Fitting a minibinder to a UspA-like protein

How can a small protein hold a surface that mixes exposed backbone, greasy side chains and charge? This site on the UspA-like universal stress protein from Natronococcus offers a strand edge, a hydrophobic loop and helices bearing acidic residues. Any polar group that a binder covers gives up water and needs a new partner.

Target sequence: MNERLLVPINDSDPARAALEDATELFDPGEIVLLHVLEMDELTHGAAGAAAGSLRDEREEEAEELFEDARQRIGDEVSVETILKTGQPSTVIVEAADSGDIDHIVMGSHGRSGISGLLVGSVAKNVIESSPVSVTISRP

Starting binder, 82 residues: QSSREAFRAALESPEFQELLRRAKAPPPEEATEEDVELVRRFLSRLPGDGFLVVSRNSVSAKEALAFIQRIAELVEERLRRQ

Backbone model:
């Protein structure tokens, strides 16, 4: 069977590098794209209608992320998309644990050069808790 | 796949074995030139531009990553002080 890769995405250089590696280095049969909306960002001081507008904007941004990612992946790979709210590392680990995920490919820290060696807190927590192997990509 | 094979070969390399030895010692307080060069040589064995693979069943890979992270932290601290 072809591998199913979980690829967390956002609008950052490390996340784009992870998607590129997932498609070019692993030759997967299927990619599951995951974007996590953090609750604190959605509700930071906002209430009522203002909070609803912020969520709508974040959901629209997520759809753009998924569309851009699908363009980079191409039509030869089966693509699923998942949008979840929660703590990123928890959501990522749960997605890998609940599915038929064979491998996680995710970004490191957000800067190039020497800082590209740093694994951010989300990636570190995923590595510590993941039920499957994890590849960390640098920009 | 050939990339998966290259990652496995990197985990069998002399550089990886040295990373494991360094990871079992107390974390360093300074990033020596030798430690930085060790990290660079290991990363150069990996396919792609500097990405890292950690297997769910590889306690050794997690230990080597911890050492790499410590060296990276020390280098970043040095640069911020400049």
């Amino acid at each position: 069977m072809n591998e199913r890769l979980l690829v967390p995405i956002n609008d950052s250089d490390p996340a784009r590098a992870a998607l590129e590696d997932a498609t070019e280095l692993f030759d997967p049969g299927e990619i599951v794209l995951l974007h996590v909306l953090e609750m604190d960002e959605l509700t930071h001081g906002a209430a009522g209608a203002a909070a609803g507008s912020l969520r709508d904007e974040r959901e629209e941004e997520a759809e753009e992320l998924f569309e851009d990612a699908r363009q980079r992946i191409g039509d030869e790979v089966s693509v699923e998309t998942i949008l979840k709210t929660g703590q990123p590392s928890t959501v990522i680990v749960e997605a890998a644990d609940s599915g038929d995920i064979d491998h996680i490919v995710m970004g490191s820290h957000g800067r190039s050069g020497i800082s590209g060696l740093l694994v951010g807190s989300v990636a570190k927590n995923v590595i510590e808790s993941s039920p499957v192997s994890v590849t960390i990509s640098r920009p | 796949q050939s990339s998966r094979e290259a990652f496995r070969a990197a985990l069998e390399s002399p550089e990886f074995q040295e990373l494991l030895r360094r990871a079992k010692a107390p974390p360093p307080e300074e990033a020596t030139e030798e430690d930085v060069e060790l990290v660079r040589r290991f990363l150069s064995r990996l396919p792609g531009d500097g990405f890292l693979v950690v297997s769910r069943n590889s306690v050794s890979a997690k230990e080597a990553l911890a050492f790499i992270q410590r060296i990276a932290e020390l280098v970043e601290e040095r640069l911020r002080r400049q």

All structures and outcomes here are computed, with the effect of each change inferred from a predicted complex rather than measured. Each design is compared with the reference, the best sequence so far. At the start, the binder pairs its strand with target Val134 and Ile136, lays its fourth helix along the target loop around Leu118, and rests its first helix on target Leu25 and Phe26.

What happens with p.Asp49Val/p.Val75Ala? The pair is predicted to weaken binding and is dropped. In the reference, the binder's loop residue Asp49 grazes target Arg138, while Val75 in the fourth helix packs against target Ile114. The new design cannot be placed reliably on the target. Losing a polar group or shrinking a hydrophobic side chain could each be responsible.

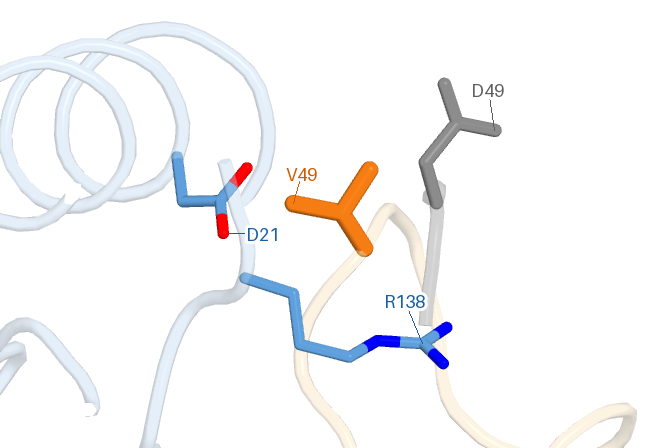
The site of p.Asp49Val near target Asp21 and Arg138, with the old side chain gray, the new one orange and target residues blue. Throughout, dashed lines are the polar contacts of just the one model drawn; some don't hold up in repeat predictions, and the text doesn't count them.

How does the fourth helix take p.Lys62Gln/p.Leu65Asn/p.Ala72Val? This design ranks lower, so the reference stands. Binder Lys62 lies at the edge of target Ile127 and Glu128, Leu65 rests on target Ile127, and Ala72 on target Leu118. No dependable pose emerges, but polar asparagine would be a poor partner for isoleucine, and branched valine is less comfortable in a helix than alanine.

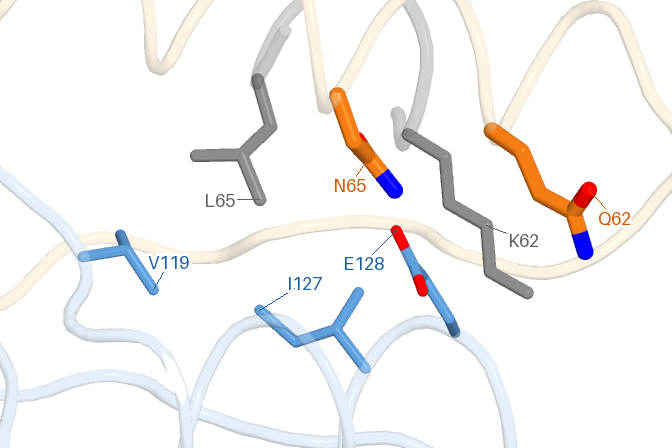
The p.Lys62Gln/p.Leu65Asn substitutions, overlaid on the reference's pose, with target Val119, Ile127 and Glu128.

What comes of p.Val36Ile/p.Asp49Asn/p.Glu73Arg? Predicted affinity is higher, and this becomes the reference. Binder Asn49 settles against target Ala17 and Asp21, hydrogen-bonds to Asp21, and pairs backbones with target Arg138. A neutral amide can donate a hydrogen bond to an acid that would repel aspartate. Binder Ile36 makes no steady contact, and Arg73 only brushes target Leu118, where glutamate packed. This design alone cannot divide the credit.

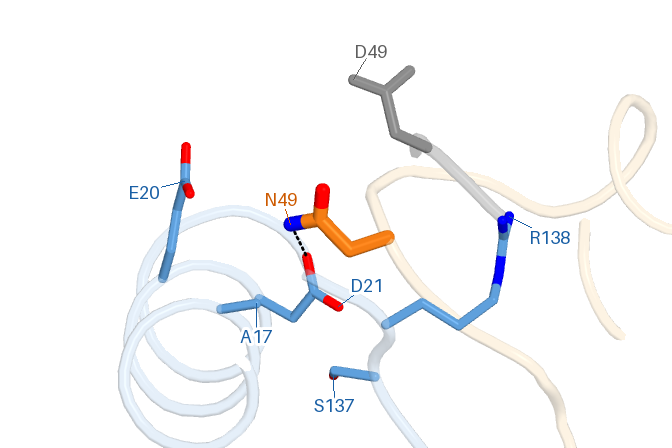
The site of p.Asp49Asn with target Ala17, Glu20, Asp21 and Arg138.

What is the effect of p.Ser55Tyr/p.Gln69Tyr? It is predicted to diminish binding sharply and is not kept. Binder Ser55, in a loop, hardly reaches target Ser133, but Gln69 in the fourth helix hydrogen-bonds to the backbone of target Leu117 and Val119 and packs against Leu118 and Val119. Tyrosine probably cannot reproduce that amide's fit, though the design has no reliable pose to confirm it.

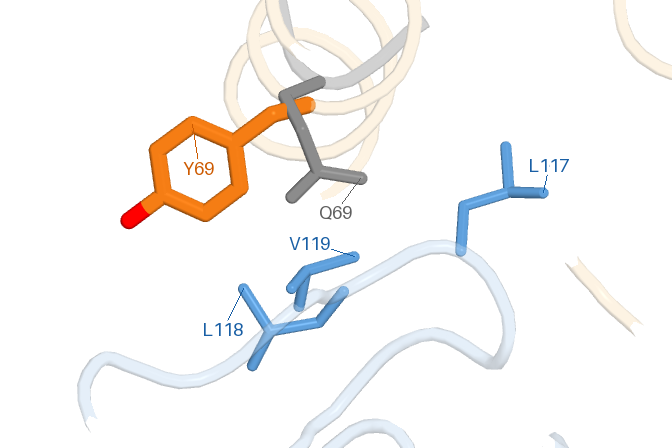
The site of p.Gln69Tyr beside target Leu117, Leu118 and Val119.

And p.Gly50His/p.Phe51Glu/p.Arg56Trp, in and around the binder's strand? The design ranks far lower and is discarded. Binder Phe51 normally nestles among target Leu117, Val119, Ile136 and Arg138, and Arg56 hydrogen-bonds to the backbone of target Pro131. Glutamate would bring charge into a largely greasy pocket, while histidine adds bulk where Gly50 skims the target strand. With no trustworthy pose, these remain possibilities.

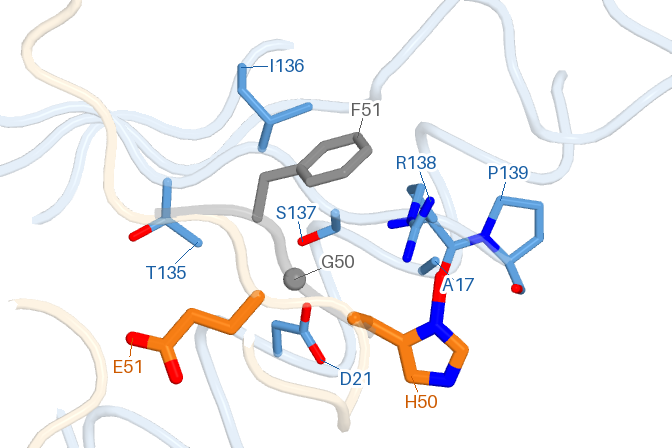
The p.Gly50His/p.Phe51Glu substitutions near target Asp21, Thr135, Ile136 and Arg138.

What does the reversal p.Asn49Asp do alone? It is predicted to weaken binding, so asparagine stays. Binder Asp49 keeps a backbone hydrogen bond to target Arg138 but loses the packing on target Ala17 and Asp21 and the hydrogen bonds to Asp21. The two side chains are almost the same size, which points to charge and hydrogen bonding as the reason asparagine suits this acidic patch.

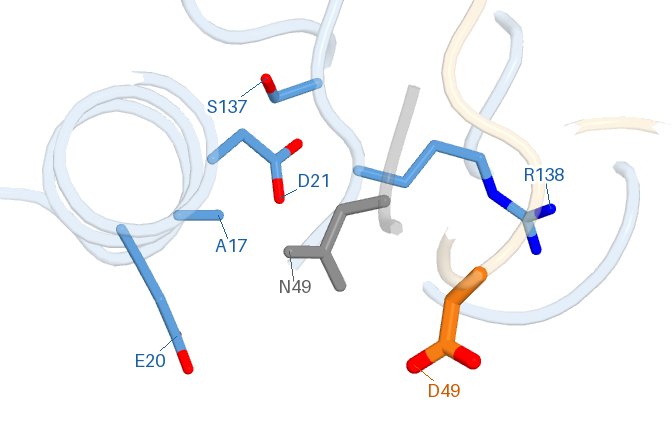
The site of p.Asn49Asp with target Ala17, Glu20, Asp21 and Arg138.

Does p.Lys62Arg make a difference? Predicted affinity is about the same, and the reference is unchanged. Binder Lys62 now packs against target Ile127, whereas arginine only skirts Ile127 and Glu128. The positive charge is preserved, and the larger head group finds no firm partner in this setting.

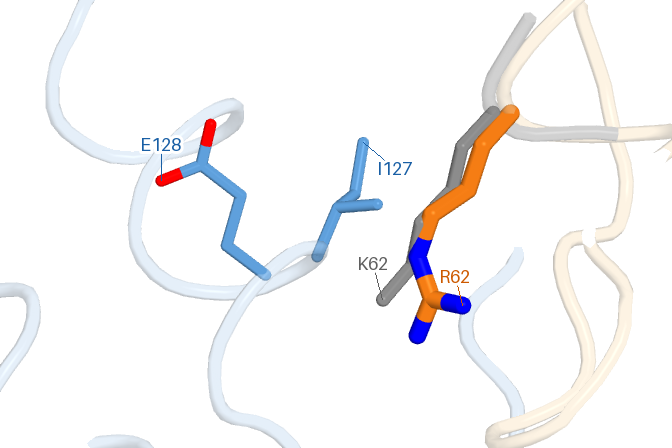
The site of p.Lys62Arg near target Ile127 and Glu128.

What about p.Gly50Ala, just before the strand? This substitution is predicted to boost binding and is carried forward. Binder Gly50 sits loosely by target Asp21 and the strand from Thr135 to Ser137, while Ala50 makes a backbone hydrogen bond to Asp21. A methyl group cannot make that bond itself, so it probably helps by restraining the loop in a suitable shape.

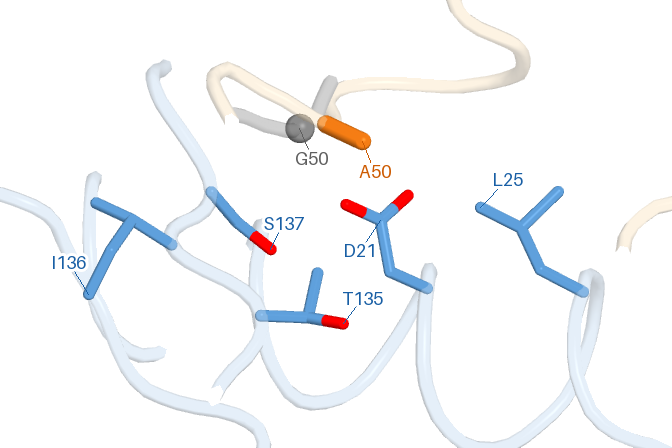
The site of p.Gly50Ala with target Asp21, Leu25, Thr135, Ile136 and Ser137.

How does p.Ser3Leu/p.Phe7Tyr/p.Ala72His fare? Predicted affinity is much lower, and the design is set aside. In the binder's first helix, Ser3 hydrogen-bonds to the backbone of target Leu25, and Phe7 leans on target Phe26. Binder Ala72 fits against target Leu117 and Leu118. Leucine lacks serine's hydroxyl, and the other substitutions add polarity at greasy contacts, but no credible pose is available to separate their effects.

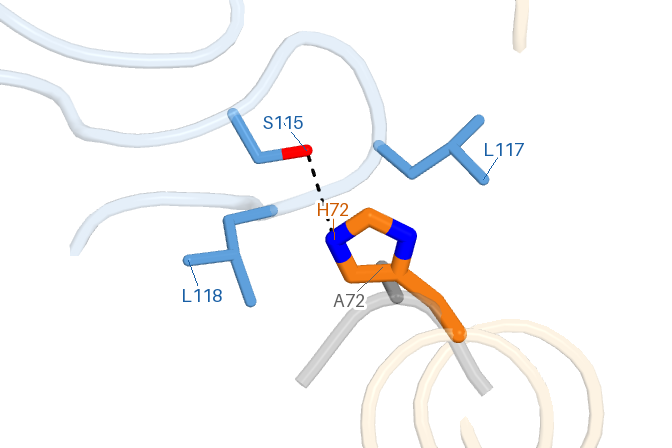
The site of p.Ala72His beside target Ser115, Leu117 and Leu118.

Does the isomer swap p.Leu52Ile matter? The design ranks about level with the reference, which keeps leucine. Both binder residues pair their backbone with target Ile136, and isoleucine adds some packing against it. That brings no evident gain, suggesting that this strand position contributes mainly through its backbone.

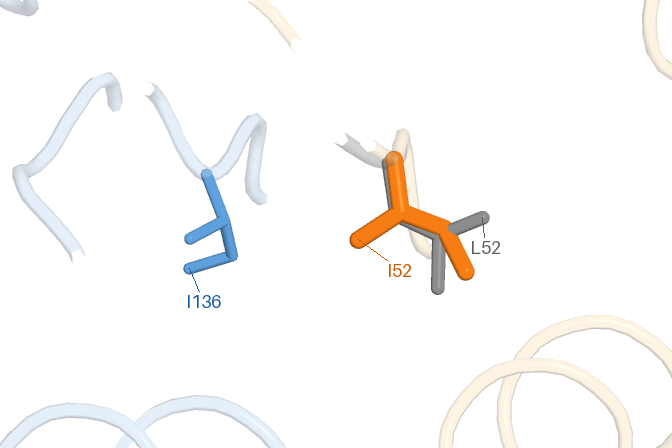
The site of p.Leu52Ile next to target Ile136.

What follows from p.Phe51Tyr/p.Leu52Trp/p.Ala72Leu? Together they are predicted to weaken binding greatly, and none is kept. Binder Tyr51 retains the ring's packing and adds a hydrogen bond to the backbone of target Leu117. Trp52 stays paired with target Ile136 and packs on it, while Leu72 touches target Leu117 but loses Leu118. These contacts do not explain so large a drop, though crowding is possible.

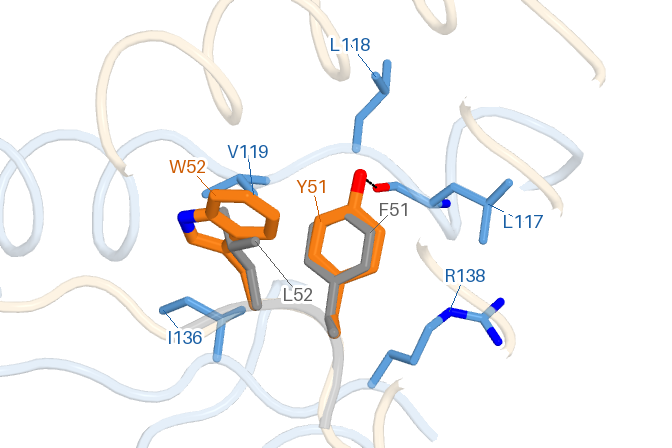
The p.Phe51Tyr/p.Leu52Trp substitutions with target Leu117, Val119, Ile136 and Arg138.

Where does p.Leu65Phe/p.Ala66Arg leave the design? It ranks higher and takes over as the reference. Binder Leu65 has only glancing contact with target Val119 and Ile127, but phenylalanine packs against both and against target Lys124. Binder Arg66 forms a salt bridge with target Glu128, where alanine had no steady contact. Filling hydrophobic space and pairing charges are both plausible gains, and neither is tested alone.

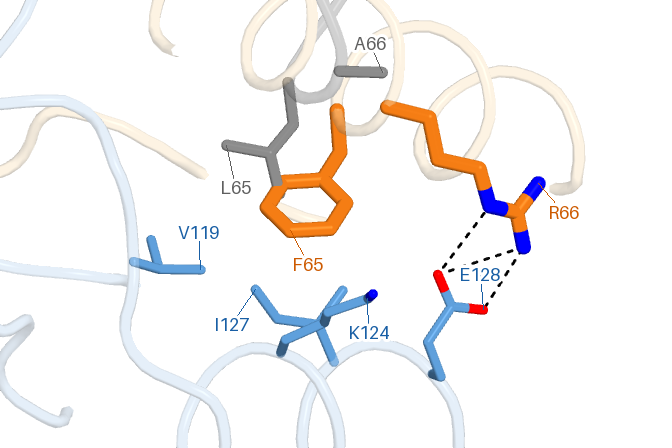
The p.Leu65Phe/p.Ala66Arg substitutions with target Val119, Lys124, Ile127 and Glu128.

What is the result of p.Ser55Leu/p.Ala61Gly/p.Lys62Arg? The combination is predicted to strengthen binding, and all three substitutions are kept. Binder Arg62 hydrogen-bonds to the backbone of target Ile127 and Ser130, replacing lysine's contacts with target Glu128. Leu55 stays at the fringe of target Ser133, and Gly61 has no lasting contact. Arginine alone made no difference earlier, so the gain may depend on its new surroundings or come from the other substitutions.

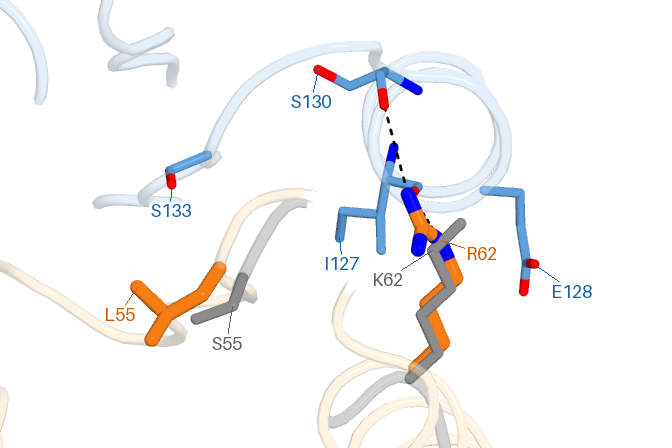
The p.Ser55Leu/p.Lys62Arg substitutions near target Ile127, Glu128, Ser130 and Ser133.

How does p.Asn49Glu/p.Phe51Tyr compare? It ranks far lower, leaving the reference in place. Binder Glu49 keeps the backbone pairing with target Arg138 but gives up asparagine's hydrogen bonds to target Ala17, Glu20 and Asp21. Tyr51 again bonds to the backbone of target Leu117, this time losing target Val119. An acid at 49 probably repeats aspartate's difficulty, although tyrosine may share the blame.

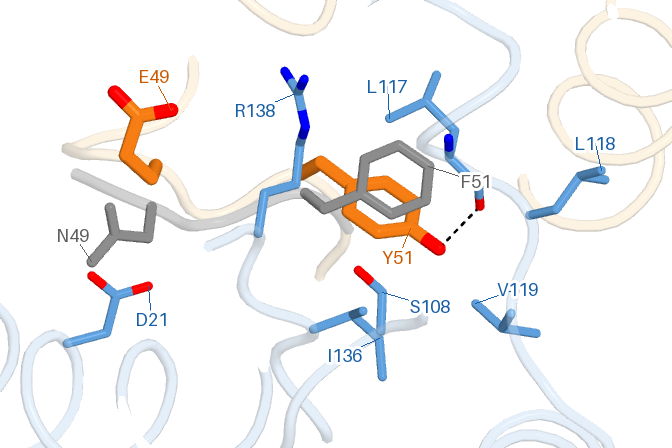
The p.Asn49Glu/p.Phe51Tyr substitutions with target Asp21, Leu117, Val119, Ile136 and Arg138.

What does p.Asn57Ala do in the loop after the strand? It is predicted to diminish binding severely and is rejected. Neither binder residue touches the target steadily, so contacts offer no explanation. Asparagine often stabilizes turns, and here it may help shape the link between the binder's strand and fourth helix.

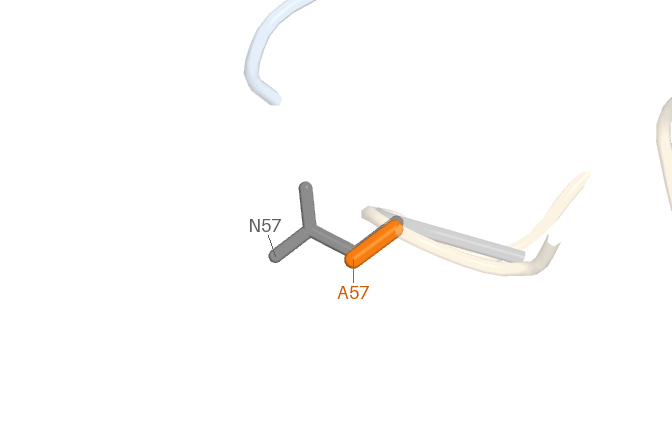
The site of p.Asn57Ala, with no target residue close enough to be drawn.

And p.Ala25Gln/p.Leu43Ala? Predicted affinity is higher, making this the new reference. Binder position 25, in a loop, has no steady target contact either way, and shortening Leu43 in the third helix removes a faint contact with target Leu117. Elsewhere, binder Phe7 gains packing on target Thr135, and Phe51 on target Ser108 and Ser137. The binder may be seating differently, but the cause cannot be assigned to either substitution.

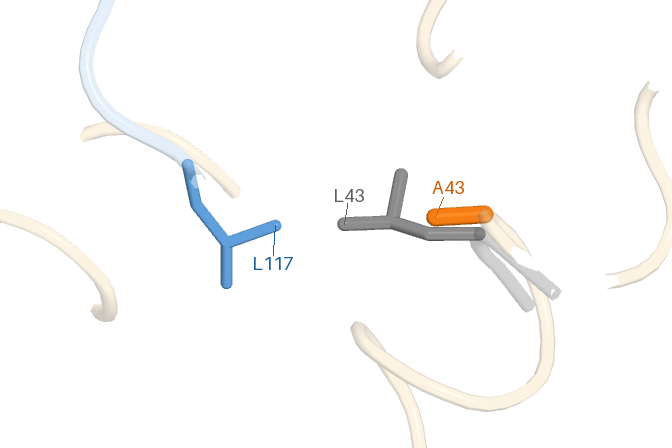
The site of p.Leu43Ala near target Leu117.

What happens with p.Phe7His/p.Arg73Lys/p.Arg80Asn? The design ranks much lower and is not retained. Binder Phe7 spans target Leu25, Phe26 and Thr135, whereas histidine holds only Phe26. Lys73 packs on target Leu118 as arginine does, and Asn80 removes a positive charge close to target Arg111. Any relief of repulsion seems outweighed, perhaps by the reduced packing at position 7 or binder Leu79's lost contact with target Ile114.

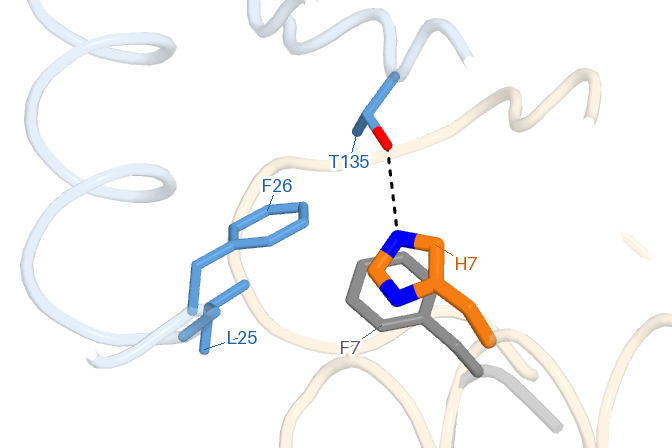
The site of p.Phe7His with target Leu25, Phe26 and Thr135.

How does the binder respond to p.Phe51Leu/p.Arg62Tyr/p.Val75Gln? Predicted affinity is lower, so the reference holds. Binder Leu51 keeps the strand pairing but no longer packs on target Ser108, Val119, Ile136 or Ser137. Tyr62 trades arginine's bonds to the target backbone for a hydrogen bond to target Glu128, and binder Arg66 loses its salt bridge there. Gln75 sits more loosely on target Ser115 than valine. Any of these losses could contribute.

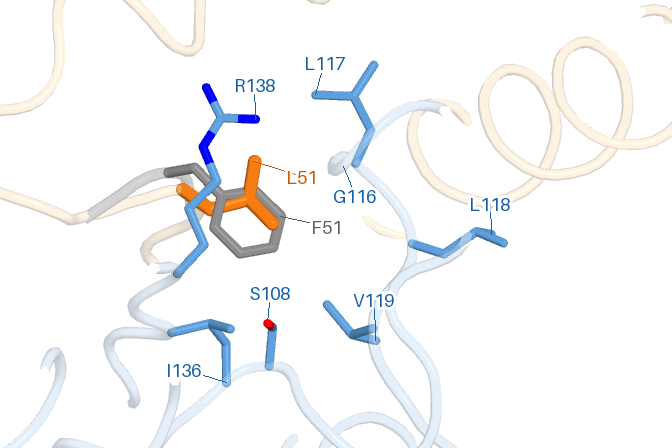
The site of p.Phe51Leu with target Ser108, Leu117, Val119, Ile136 and Arg138.

Does p.Glu12Asp, in the first helix, change anything? It is predicted to leave binding essentially as it is, and is not adopted. Neither binder residue makes steady contact with the target, and the charge is the same.

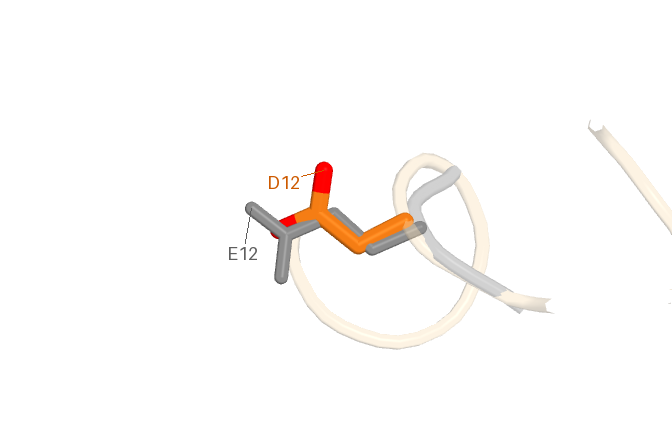
The site of p.Glu12Asp, with no target residue near enough to be shown.

Which design is best overall? It is the reference established by p.Ala25Gln/p.Leu43Ala, which ranks far higher than the start and has a confidently predicted interface. It also carries p.Val36Ile, p.Asp49Asn, p.Gly50Ala, p.Ser55Leu, p.Ala61Gly, p.Lys62Arg, p.Leu65Phe, p.Ala66Arg and p.Glu73Arg.

Final binder: QSSREAFRAALESPEFQELLRRAKQPPPEEATEEDIELVRRFASRLPGNAFLVVLRNSVSGREAFRFIQRIARLVEERLRRQ

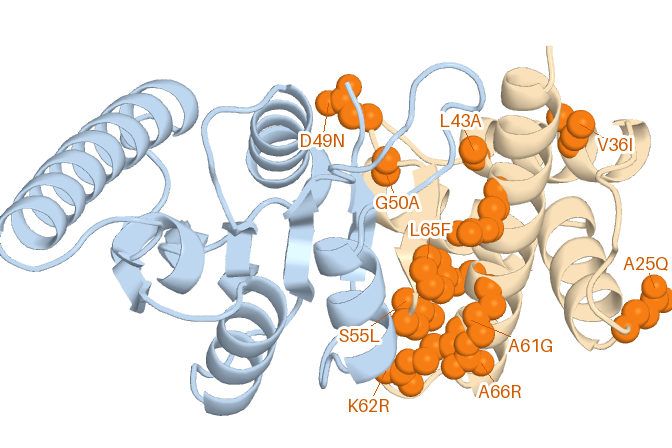
The whole final complex, with the target pale blue, the binder pale orange and side chains that differ from the start as orange spheres.

What does this target want from a binder? The predictions favor a strand whose residues 51, 52 and 54 pair with target Ile136 and Val134, with phenylalanine at 51 filling the pocket by target Leu117 and Val119, and leucine or isoleucine at 52. Single substitutions give the clearest support to a neutral amide at 49 facing target Glu20 and Asp21, alanine at 50, and asparagine at 57 despite its lack of target contact.

Evidence from combined substitutions is less certain. In the fourth helix, it favors Phe65 against target Val119 and Ile127, arginines at 62 and 66 near target Glu128, Gln69 bonding to the target loop's backbone, and a small Ala72. In the first helix, it favors Phe7 on target Leu25 and Phe26. The predictions argue against an acid at 49 or alanine at 57 and, more tentatively, against replacing Phe51 or Gln69, enlarging Ala72, or putting polar side chains at 7 and 65.